# Fitting a helical minibinder to a DUF4406 protein

Target, a DUF4406 domain-containing protein from Bacillota: MKPYHNMLRIYISHPFSGDEKENRRRANNIAWALTMKYPDTLFINPLDAMRYAEYAALSYEQILEQCKCLLCACDAVYMAGAYQYSRGCTEERKTAITERIPVLTNGDELKHFIESHH

Starting binder, 68 residues: NNEESEILDEIIEELQELLVYYQKNKNMTAEQKENLYDLILEIIEAVEFGEDPFEAIDKFLEEIESIQ

A model of the two together, with the target as the first chain:
């Protein structure tokens, strides 16, 4: 049995393109609030956690592929913000569906998932 | 409106800092915690969709003021 396998890891899929600074800040505020509410769940905000990929001058497509890889290591994806209008979020949702990773689209689904898998 | 959006994000961060302070220094019930966490998320959502967040902000501050 691998250590920490029973701690939930939930990927936050939030829009980035457009106002990137503001989108990152909003995604971080969501992750902060969720962490306060669910302190035993690991929320992963790739917009902050993988910021170094931007400094390394990776293309948007390269970053998205790495985000999909990270998402696949998580127990679920939480669709946040105005995700319906985001190409990146749409690609992440499609990847989650293909890989049979639960997609959570609102606070009630998130709460139910966490309570069911604690 | 980038300036208005930045101000609202700062308010969200200040409310989260206030909640952290209360969690550390005050006796909060589980119900009070859940209400305040849900209000923070409601405020964030309102700002995200360009909706008016101030009713939820007022509710948050009223709930905080009731905590001993």
């Amino acid at each position: 049995m691998k250590p920490y396998h029973n701690m939930l890891r939930i990927y936050i899929s939030h829009p980035f393109s457009g106002d990137e600074k503001e989108n990152r800040r909003r995604a971080n505020n969501i992750a902060w609030a969720l962490t306060m509410k669910y302190p035993d769940t690991l929320f992963i905000n790739p917009l902050d956690a993988m910021r170094y990929a931007e400094y390394a001058a990776l293309s948007y497509e390269q970053i998205l592929e790495q985000c999909k890889c990270l998402l696949c290591a998580c127990d679920a994806v939480y669709m946040a913000g105005a995700y319906q209008y985001s190409r990146g979020c749409t690609e992440e949702r499609k990847t989650a569906i293909t890989e049979r990773i639960p997609v959570l689209t609102n606070g009630d689904e998130l709460k139910h998932f966490i309570e069911s898998h604690h | 409106n980038n300036e208005e959006s930045e101000i609202l994000d700062e308010i969200i961060e200040e409310l989260q800092e206030l909640l952290v302070y209360y969690q550390k220094n005050k006796n909060m019930t589980a119900e009070q915690k859940e209400n305040l966490y849900d209000l923070i998320l409601e405020i964030i959502e309102a700002v995200e969709f360009g909706e008016d967040p101030f009713e939820a902000i007022d509710k948050f501050l009223e709930e905080i003021e009731s905590i001993q």

The site is mostly helical. Binder helix 1 runs past the target's charged D19, E22, R25 and R26, then along N29, W32 and M36. Binder helix 2 covers target I30, A33, L34 and K37 and reaches the loop at G81. All structures and binding changes here come from calculation, with nothing measured. Mutations always refer to the binder, and each trial is compared with the current lead, initially the starting design.

## The two contact helices

Trial 1. What does Y37W/I44V do on helix 2?

Prediction: The variant is about level with the current lead and is not kept. Tryptophan 37 still lies against target M36 but trades target K37 for A33. The shorter valine 44 keeps target I30 and loses N29. Nearby contacts are both gained and lost, so the changes may cancel.

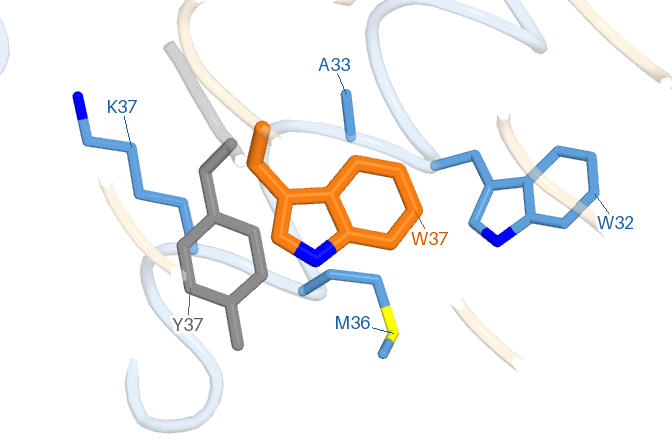
Y37W beside target W32, A33, M36 and K37, with the old side chain gray, the new one orange and target residues blue. Throughout, dashed lines are the polar contacts of just the one model drawn; the text follows the consensus of the predictions, so the two can differ.

Trial 2. How does N2S/S5E/D9N/E10K fare at the start of helix 1?

Prediction: It is disfavored by the calculation, which finds no reliable binding geometry. In the current lead, binder S5 hydrogen-bonds to target E22 and R26, and binder D9 forms a salt bridge with that arginine. Asparagine cannot preserve the charge pair, and glutamate 5 could be repelled by target E22, though neither effect is isolated.

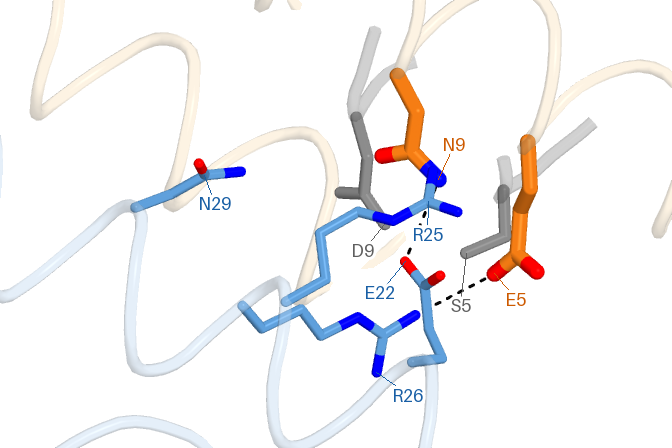
D9N and S5E near target E22, R25, R26 and N29.

Trial 3. What follows from E10Y/I40V/E48Y?

Prediction: The design comes out far behind, with its placement uncertain. Binder E10 and I40 only graze the target, whereas binder E48 hydrogen-bonds to target H14 and rests against G81. A bulky aromatic ring may fit poorly beside that loop.

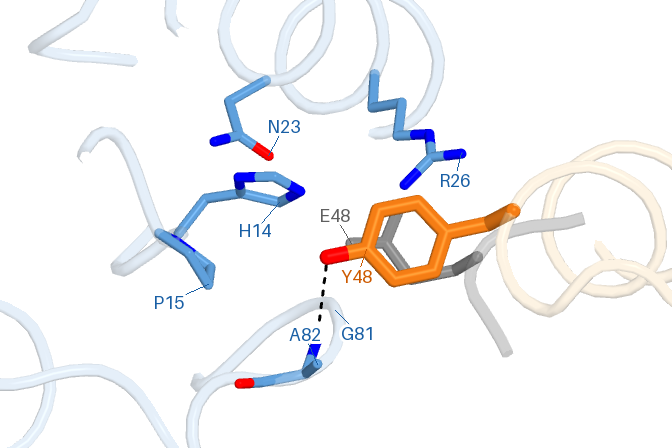
E48Y among target H14, P15, N23, R26, G81 and A82.

Trial 4. Where does E13Q/Q16N/Q23M/Y37V leave the design?

Prediction: It is predicted to bind more tightly and becomes the current lead. Asparagine 16 hydrogen-bonds to the backbone of target N29, replacing glutamine's bonds to N29 and the A33 backbone, and still packs against target W32 and M36. Valine 37 meets target M36 and K37 as tyrosine did. Glutamine 13 gives up a salt bridge with target R25, and position 23 remains marginal. Shorter side chains at 16 and 37 may seat the helices better, but the gain belongs to the whole set.

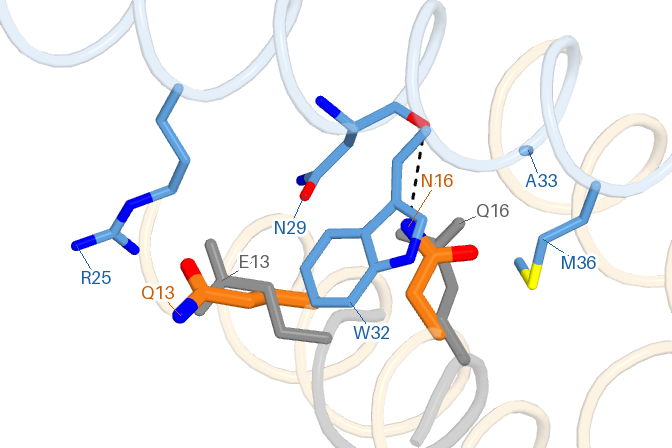
Q16N and E13Q facing target R25, N29, W32, A33 and M36.

Trial 5. How does the calculation treat E10V/K33N/I40L/E48Q?

Prediction: The set is strongly disfavored, and no dependable complex emerges. In the current lead, binder E10 forms a salt bridge with target R25, which valine cannot make. Glutamine removes the charge at 48, beside target G81, while binder positions 33 and 40 had only faint contacts. The cause could lie in several places.

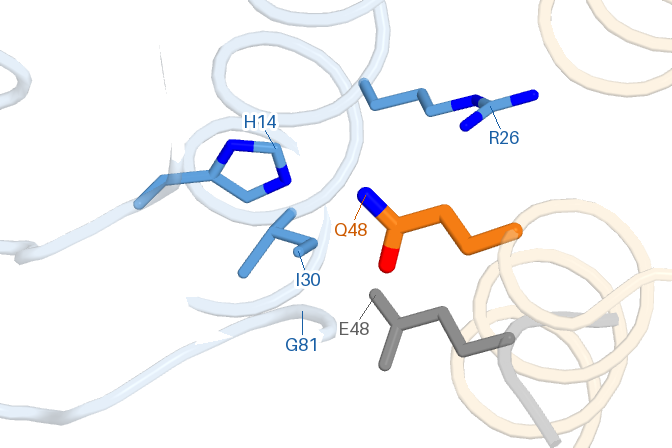
E48Q with target H14, R26, I30 and G81.

Trial 6. What is the effect of E10Q/L41F?

Prediction: Binding is predicted to be much weaker. Glutamine 10 loses the salt bridge and merely brushes target R25. Phenylalanine 41 keeps leucine's contacts with target A33 and L34 and adds K37. Touching more residues need not mean fitting better: the rigid ring may be too large here, although its effect cannot be separated from the lost charge pair.

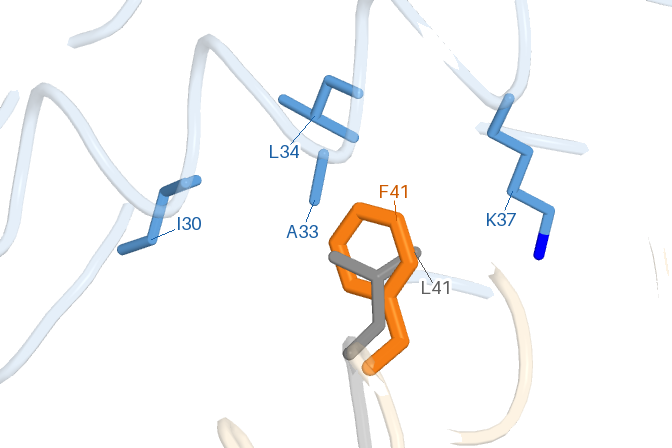
L41F against target I30, A33, L34 and K37.

Trial 7. What happens with E6D/L19K/D38A/I44V?

Prediction: It falls far behind, without a trustworthy docked structure. Aspartate 6 retains a negative charge where glutamate already sat near target D19 and E22. Lysine 19 replaces a hydrophobic partner of target M36 with a charged one, and alanine 38 cannot form the salt bridge to target K37. These two are likelier causes than I44V, which was part of the neutral trial 1.

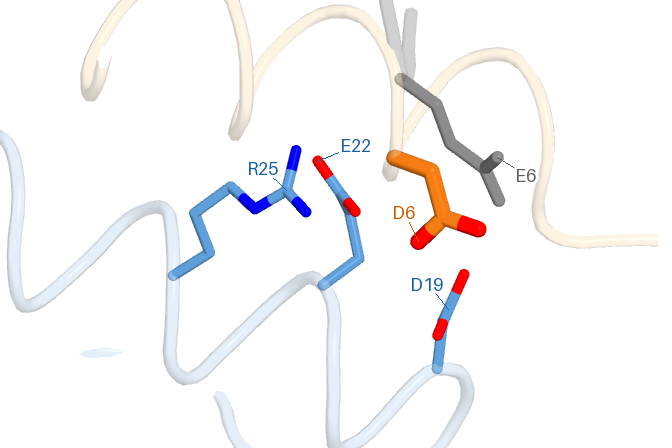
E6D near target D19, E22 and R25, with the variant overlaid on the earlier design's pose.

Trial 8. How does N16L/D38W compare?

Prediction: The calculation disfavors it heavily. Leucine 16 packs against target N29, W32 and A33, but its side chain cannot hydrogen-bond to the N29 backbone. Tryptophan 38 finds no lasting contact, and binder E34 takes over the salt bridge to target K37. The new packing and substitute charge pair apparently do not repay what is lost.

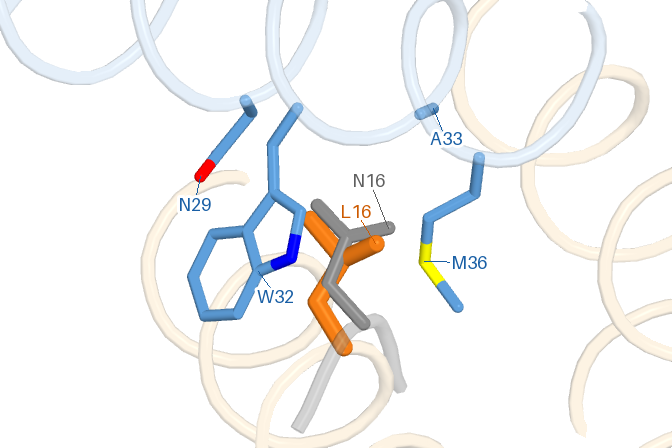
N16L beside target N29, W32, A33 and M36.

## Around target E22 and along the central helix

Trial 9. What does E6K/D9S do on helix 1?

Prediction: The pair comes out ahead and is carried forward as the current lead. Both original acids sat near target E22, and binder E6 was also close to target D19. Lysine 6 keeps the packing against E22 without that repulsion. Serine 9 gives up a salt bridge to target R26 but hydrogen-bonds to E22, and its backbone still bonds to target N29. Relief of like-charge crowding plausibly outweighs the lost bridge.

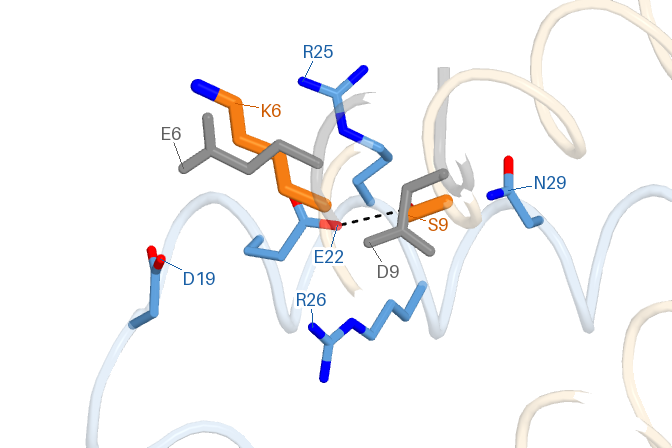
D9S and E6K facing target D19, E22, R25, R26 and N29.

Trial 10. What comes of K6L/E10D/E17V/I44E?

Prediction: Much weaker binding is expected, and the binder's position is unresolved. Glutamate 44 puts a charge where isoleucine packed against hydrophobic target I30, a probable penalty. Leucine 6 also removes the positive charge near target E22, and valine 17 shortens a side chain that lay on target W32. Binder E10 had little contact to lose.

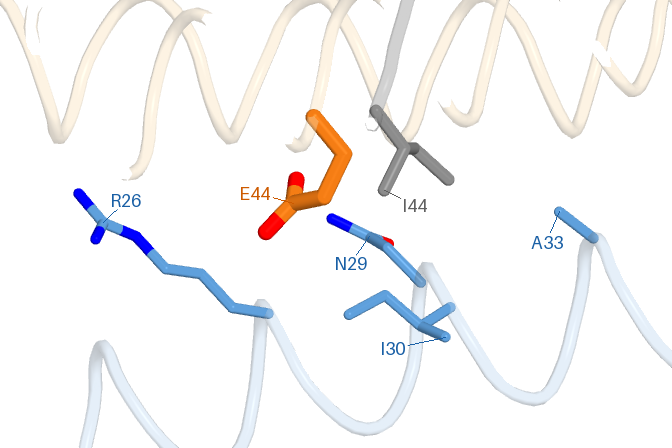
I44E with target R26, N29, I30 and A33.

Trial 11. How is S9E/L19W judged?

Prediction: It is strongly disfavored and yields no convincing bound arrangement. Glutamate 9 replaces serine's hydrogen bond to target E22 with a likely repulsion, consistent with the reading of trial 9. Tryptophan 19 may also be too bulky for the place where leucine meets target M36.

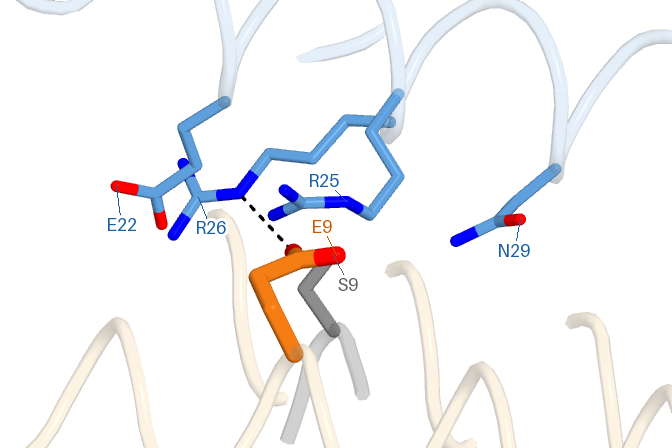
S9E near target E22, R25, R26 and N29.

Trial 12. Where does Q13W/N16M/K33Q/V37A land?

Prediction: It lands far behind the current lead. Tryptophan 13 exchanges a hydrogen bond to target R25 for packing on W32. Methionine 16 touches target N29, W32 and M36 but loses the bond to the N29 backbone, as leucine did. Glutamine 33 still bonds to the target M36 backbone, and alanine 37 touches target M36 and K37. Farther along, binder K6 loses target E22 and the S9 backbone loses target N29, suggesting that the added bulk displaces helix 1.

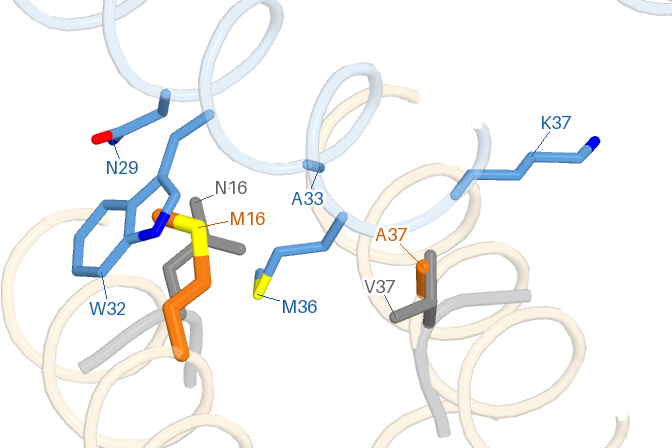
N16M and V37A beside target N29, W32, A33, M36 and K37.

Trial 13. What does the model make of I12V/N16P/V37A/E48D?

Prediction: It predicts far weaker binding and cannot settle on a placement. Proline 16 is the leading suspect, since it tends to break helices and cannot donate asparagine's hydrogen bond to target N29. The other mutations shorten side chains that meet the target: 12 at N29, 37 at K37 and 48 at G81.

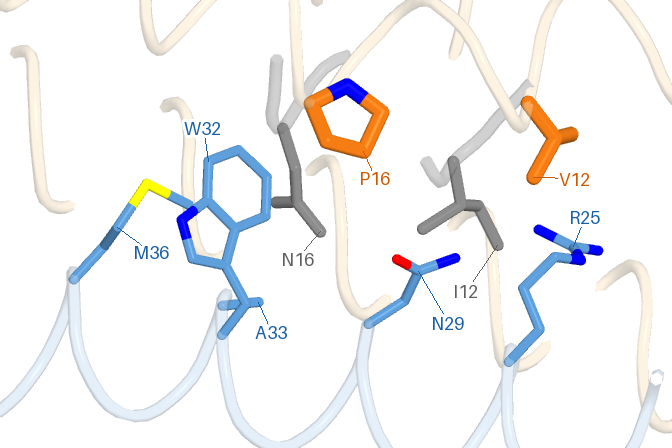
N16P and I12V with target R25, N29, W32, A33 and M36.

## Target R25, W32 and the G81 loop

Trial 14. How does Q13K/V20F/E48D fare?

Prediction: It comes out behind. Lysine 13 loses glutamine's hydrogen bond to target R25, perhaps because the positive charges repel. Aspartate 48 still touches target G81 but no longer bonds to its backbone, as might be expected of a shorter side chain. Phenylalanine 20 lies on target W32, as valine did. New packing from binder M23 and V37 evidently does not compensate.

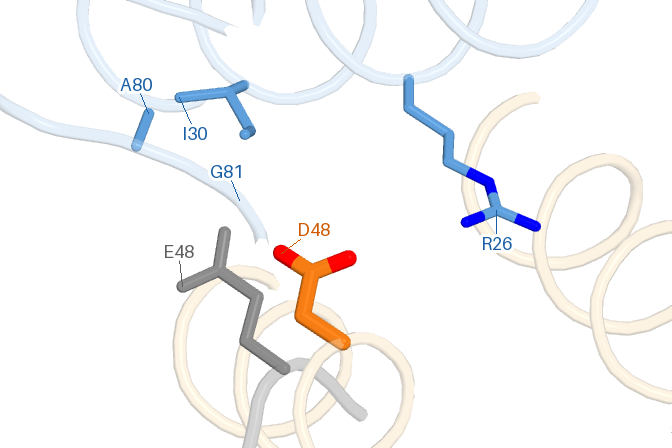
E48D near target R26, I30, A80 and G81.

Trial 15. What is the result of I7M/E10K/E65K?

Prediction: The calculation favors it, and it becomes the current lead. Lysine 10 packs against target R25, which glutamate only grazed, despite bringing like charges together. Position 7 and position 65, on helix 3, have no stable target contact before or after. The contacts do not readily explain the gain, and helix stability or overall charge may contribute. E10K also appeared in trial 2, a reminder that a set's outcome is no verdict on each member.

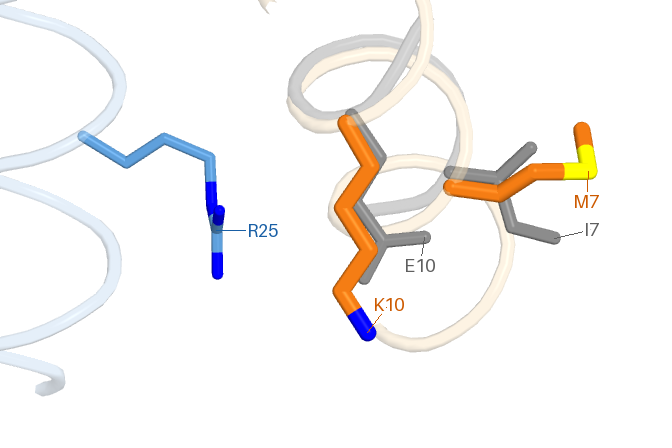
E10K and I7M shown with target R25.

Trial 16. What follows from V20R/E34I/I44V/E48L?

Prediction: The variant is heavily disfavored, with no credible docking. Leucine 48 cannot reproduce glutamate's hydrogen bond to the target G81 backbone, and valine 44 offers less surface to target I30. Arginine 20 brings a long, charged group beside target W32, while binder E34 had only brushed target K37. The lost polar group at 48 is one plausible cause.

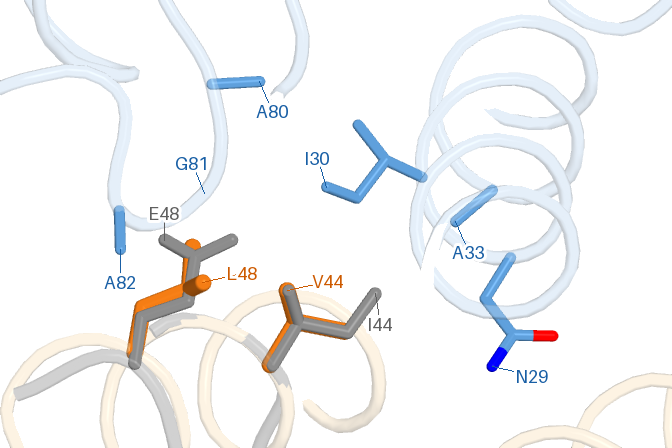
E48L and I44V with target N29, I30, A33, A80, G81 and A82, the variant superimposed on the earlier design's pose.

## The patch from target W32 to K37

Trial 17. What does V37T/L41I do on helix 2?

Prediction: The pair is predicted to bind more weakly. Threonine 37 keeps valine's contacts with target M36 and K37 but adds a hydroxyl to a largely nonpolar patch. Isoleucine 41 retains target A33 and K37 and loses L34, suggesting that branching matters even at equal size. A new hydrogen bond from binder E45 to the target G107 backbone is not enough to offset the changes.

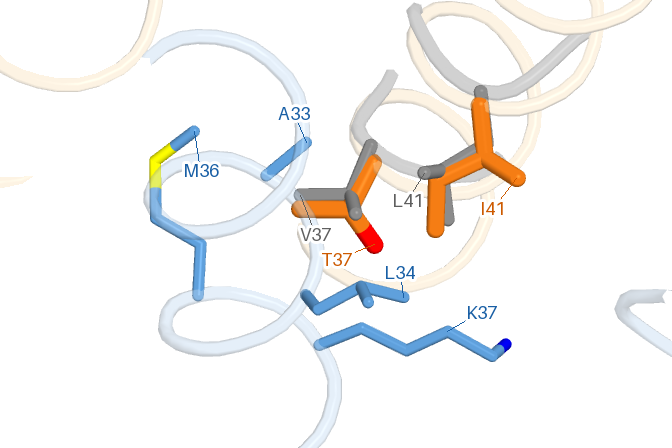
L41I and V37T against target A33, L34, M36 and K37.

Trial 18. How does I12L/Q13V/E34N compare?

Prediction: It comes out far behind, and its bound geometry is unreliable. Valine 13 cannot make glutamine's hydrogen bond to target R25, and leucine 12 reshapes the surface that packs against target N29. Binder E34 had little contact, although asparagine there could weaken the helix.

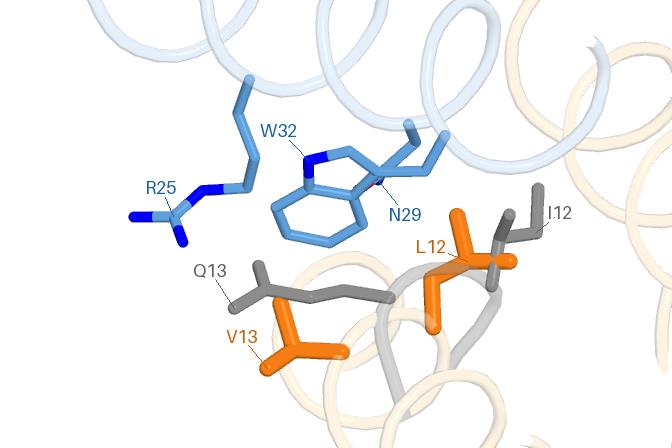
Q13V and I12L near target R25, N29 and W32.

Trial 19. What happens with V20A/K24R/F49K?

Prediction: The set is favored and becomes the current lead. Alanine 20 only skims target W32 and M36, where valine packed against W32, while binder M23 gains contact with target M36 and binder V37 with target A33. Positions 24 and 49 have no persistent target contact in either design. A smaller residue at 20 may let its neighbors settle closer, but those same contacts appeared with phenylalanine in trial 14, so the reason remains uncertain.

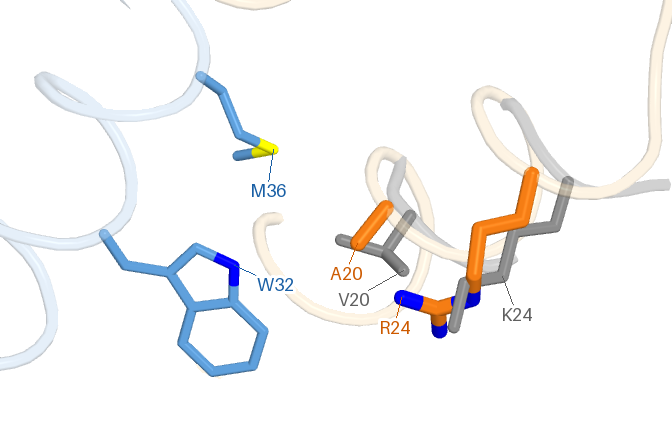
V20A and K24R shown with target W32 and M36.

## What the target wants

The best design combines the mutations of trials 4, 9, 15 and 19. It comes out far ahead of the start in the prediction, with a confidently modelled interface.

Final sequence: NNEESKMLSKIIQELNELLAYYMRNKNMTAEQKENLVDLILEIIEAVEKGEDPFEAIDKFLEEIKSIQ

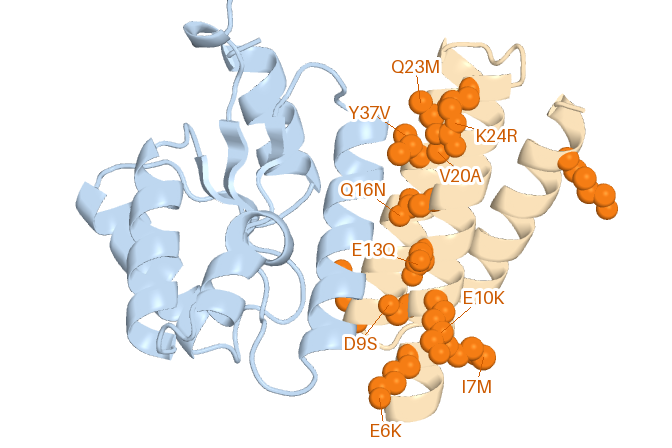
The whole final complex, with the target pale blue, the binder pale orange and side chains that differ from the start as orange spheres.

Because mutations came in groups, these preferences are inferred. Early in helix 1, the predictions favor small polar residues and a positive charge facing the target's acids. Binder S5 hydrogen-bonds to target R26 and binder S9 to target E22, while binder K6 forms a salt bridge with target D19 in the final model.

In the middle, they favor binder I12 against target N29, a neutral polar Q13 beside target R25, and N16 bonding to the target N29 backbone while packing against W32 and M36. Binder L19 and M23 give target M36 nonpolar partners, and alanine suffices at 20.

On helix 2, the favored surface is aliphatic and moderate in size: binder V37, L41 and I44 cover target I30, A33, L34, M36 and K37. Acids flank it, with binder D38 pairing with target K37 and binder E48 reaching target G81.

The predictions argue against acids near target E22, hydrophobic residues or proline at 16, charges at 19 or 44, aromatic bulk at 19 or 41, and replacing the glutamate at 48.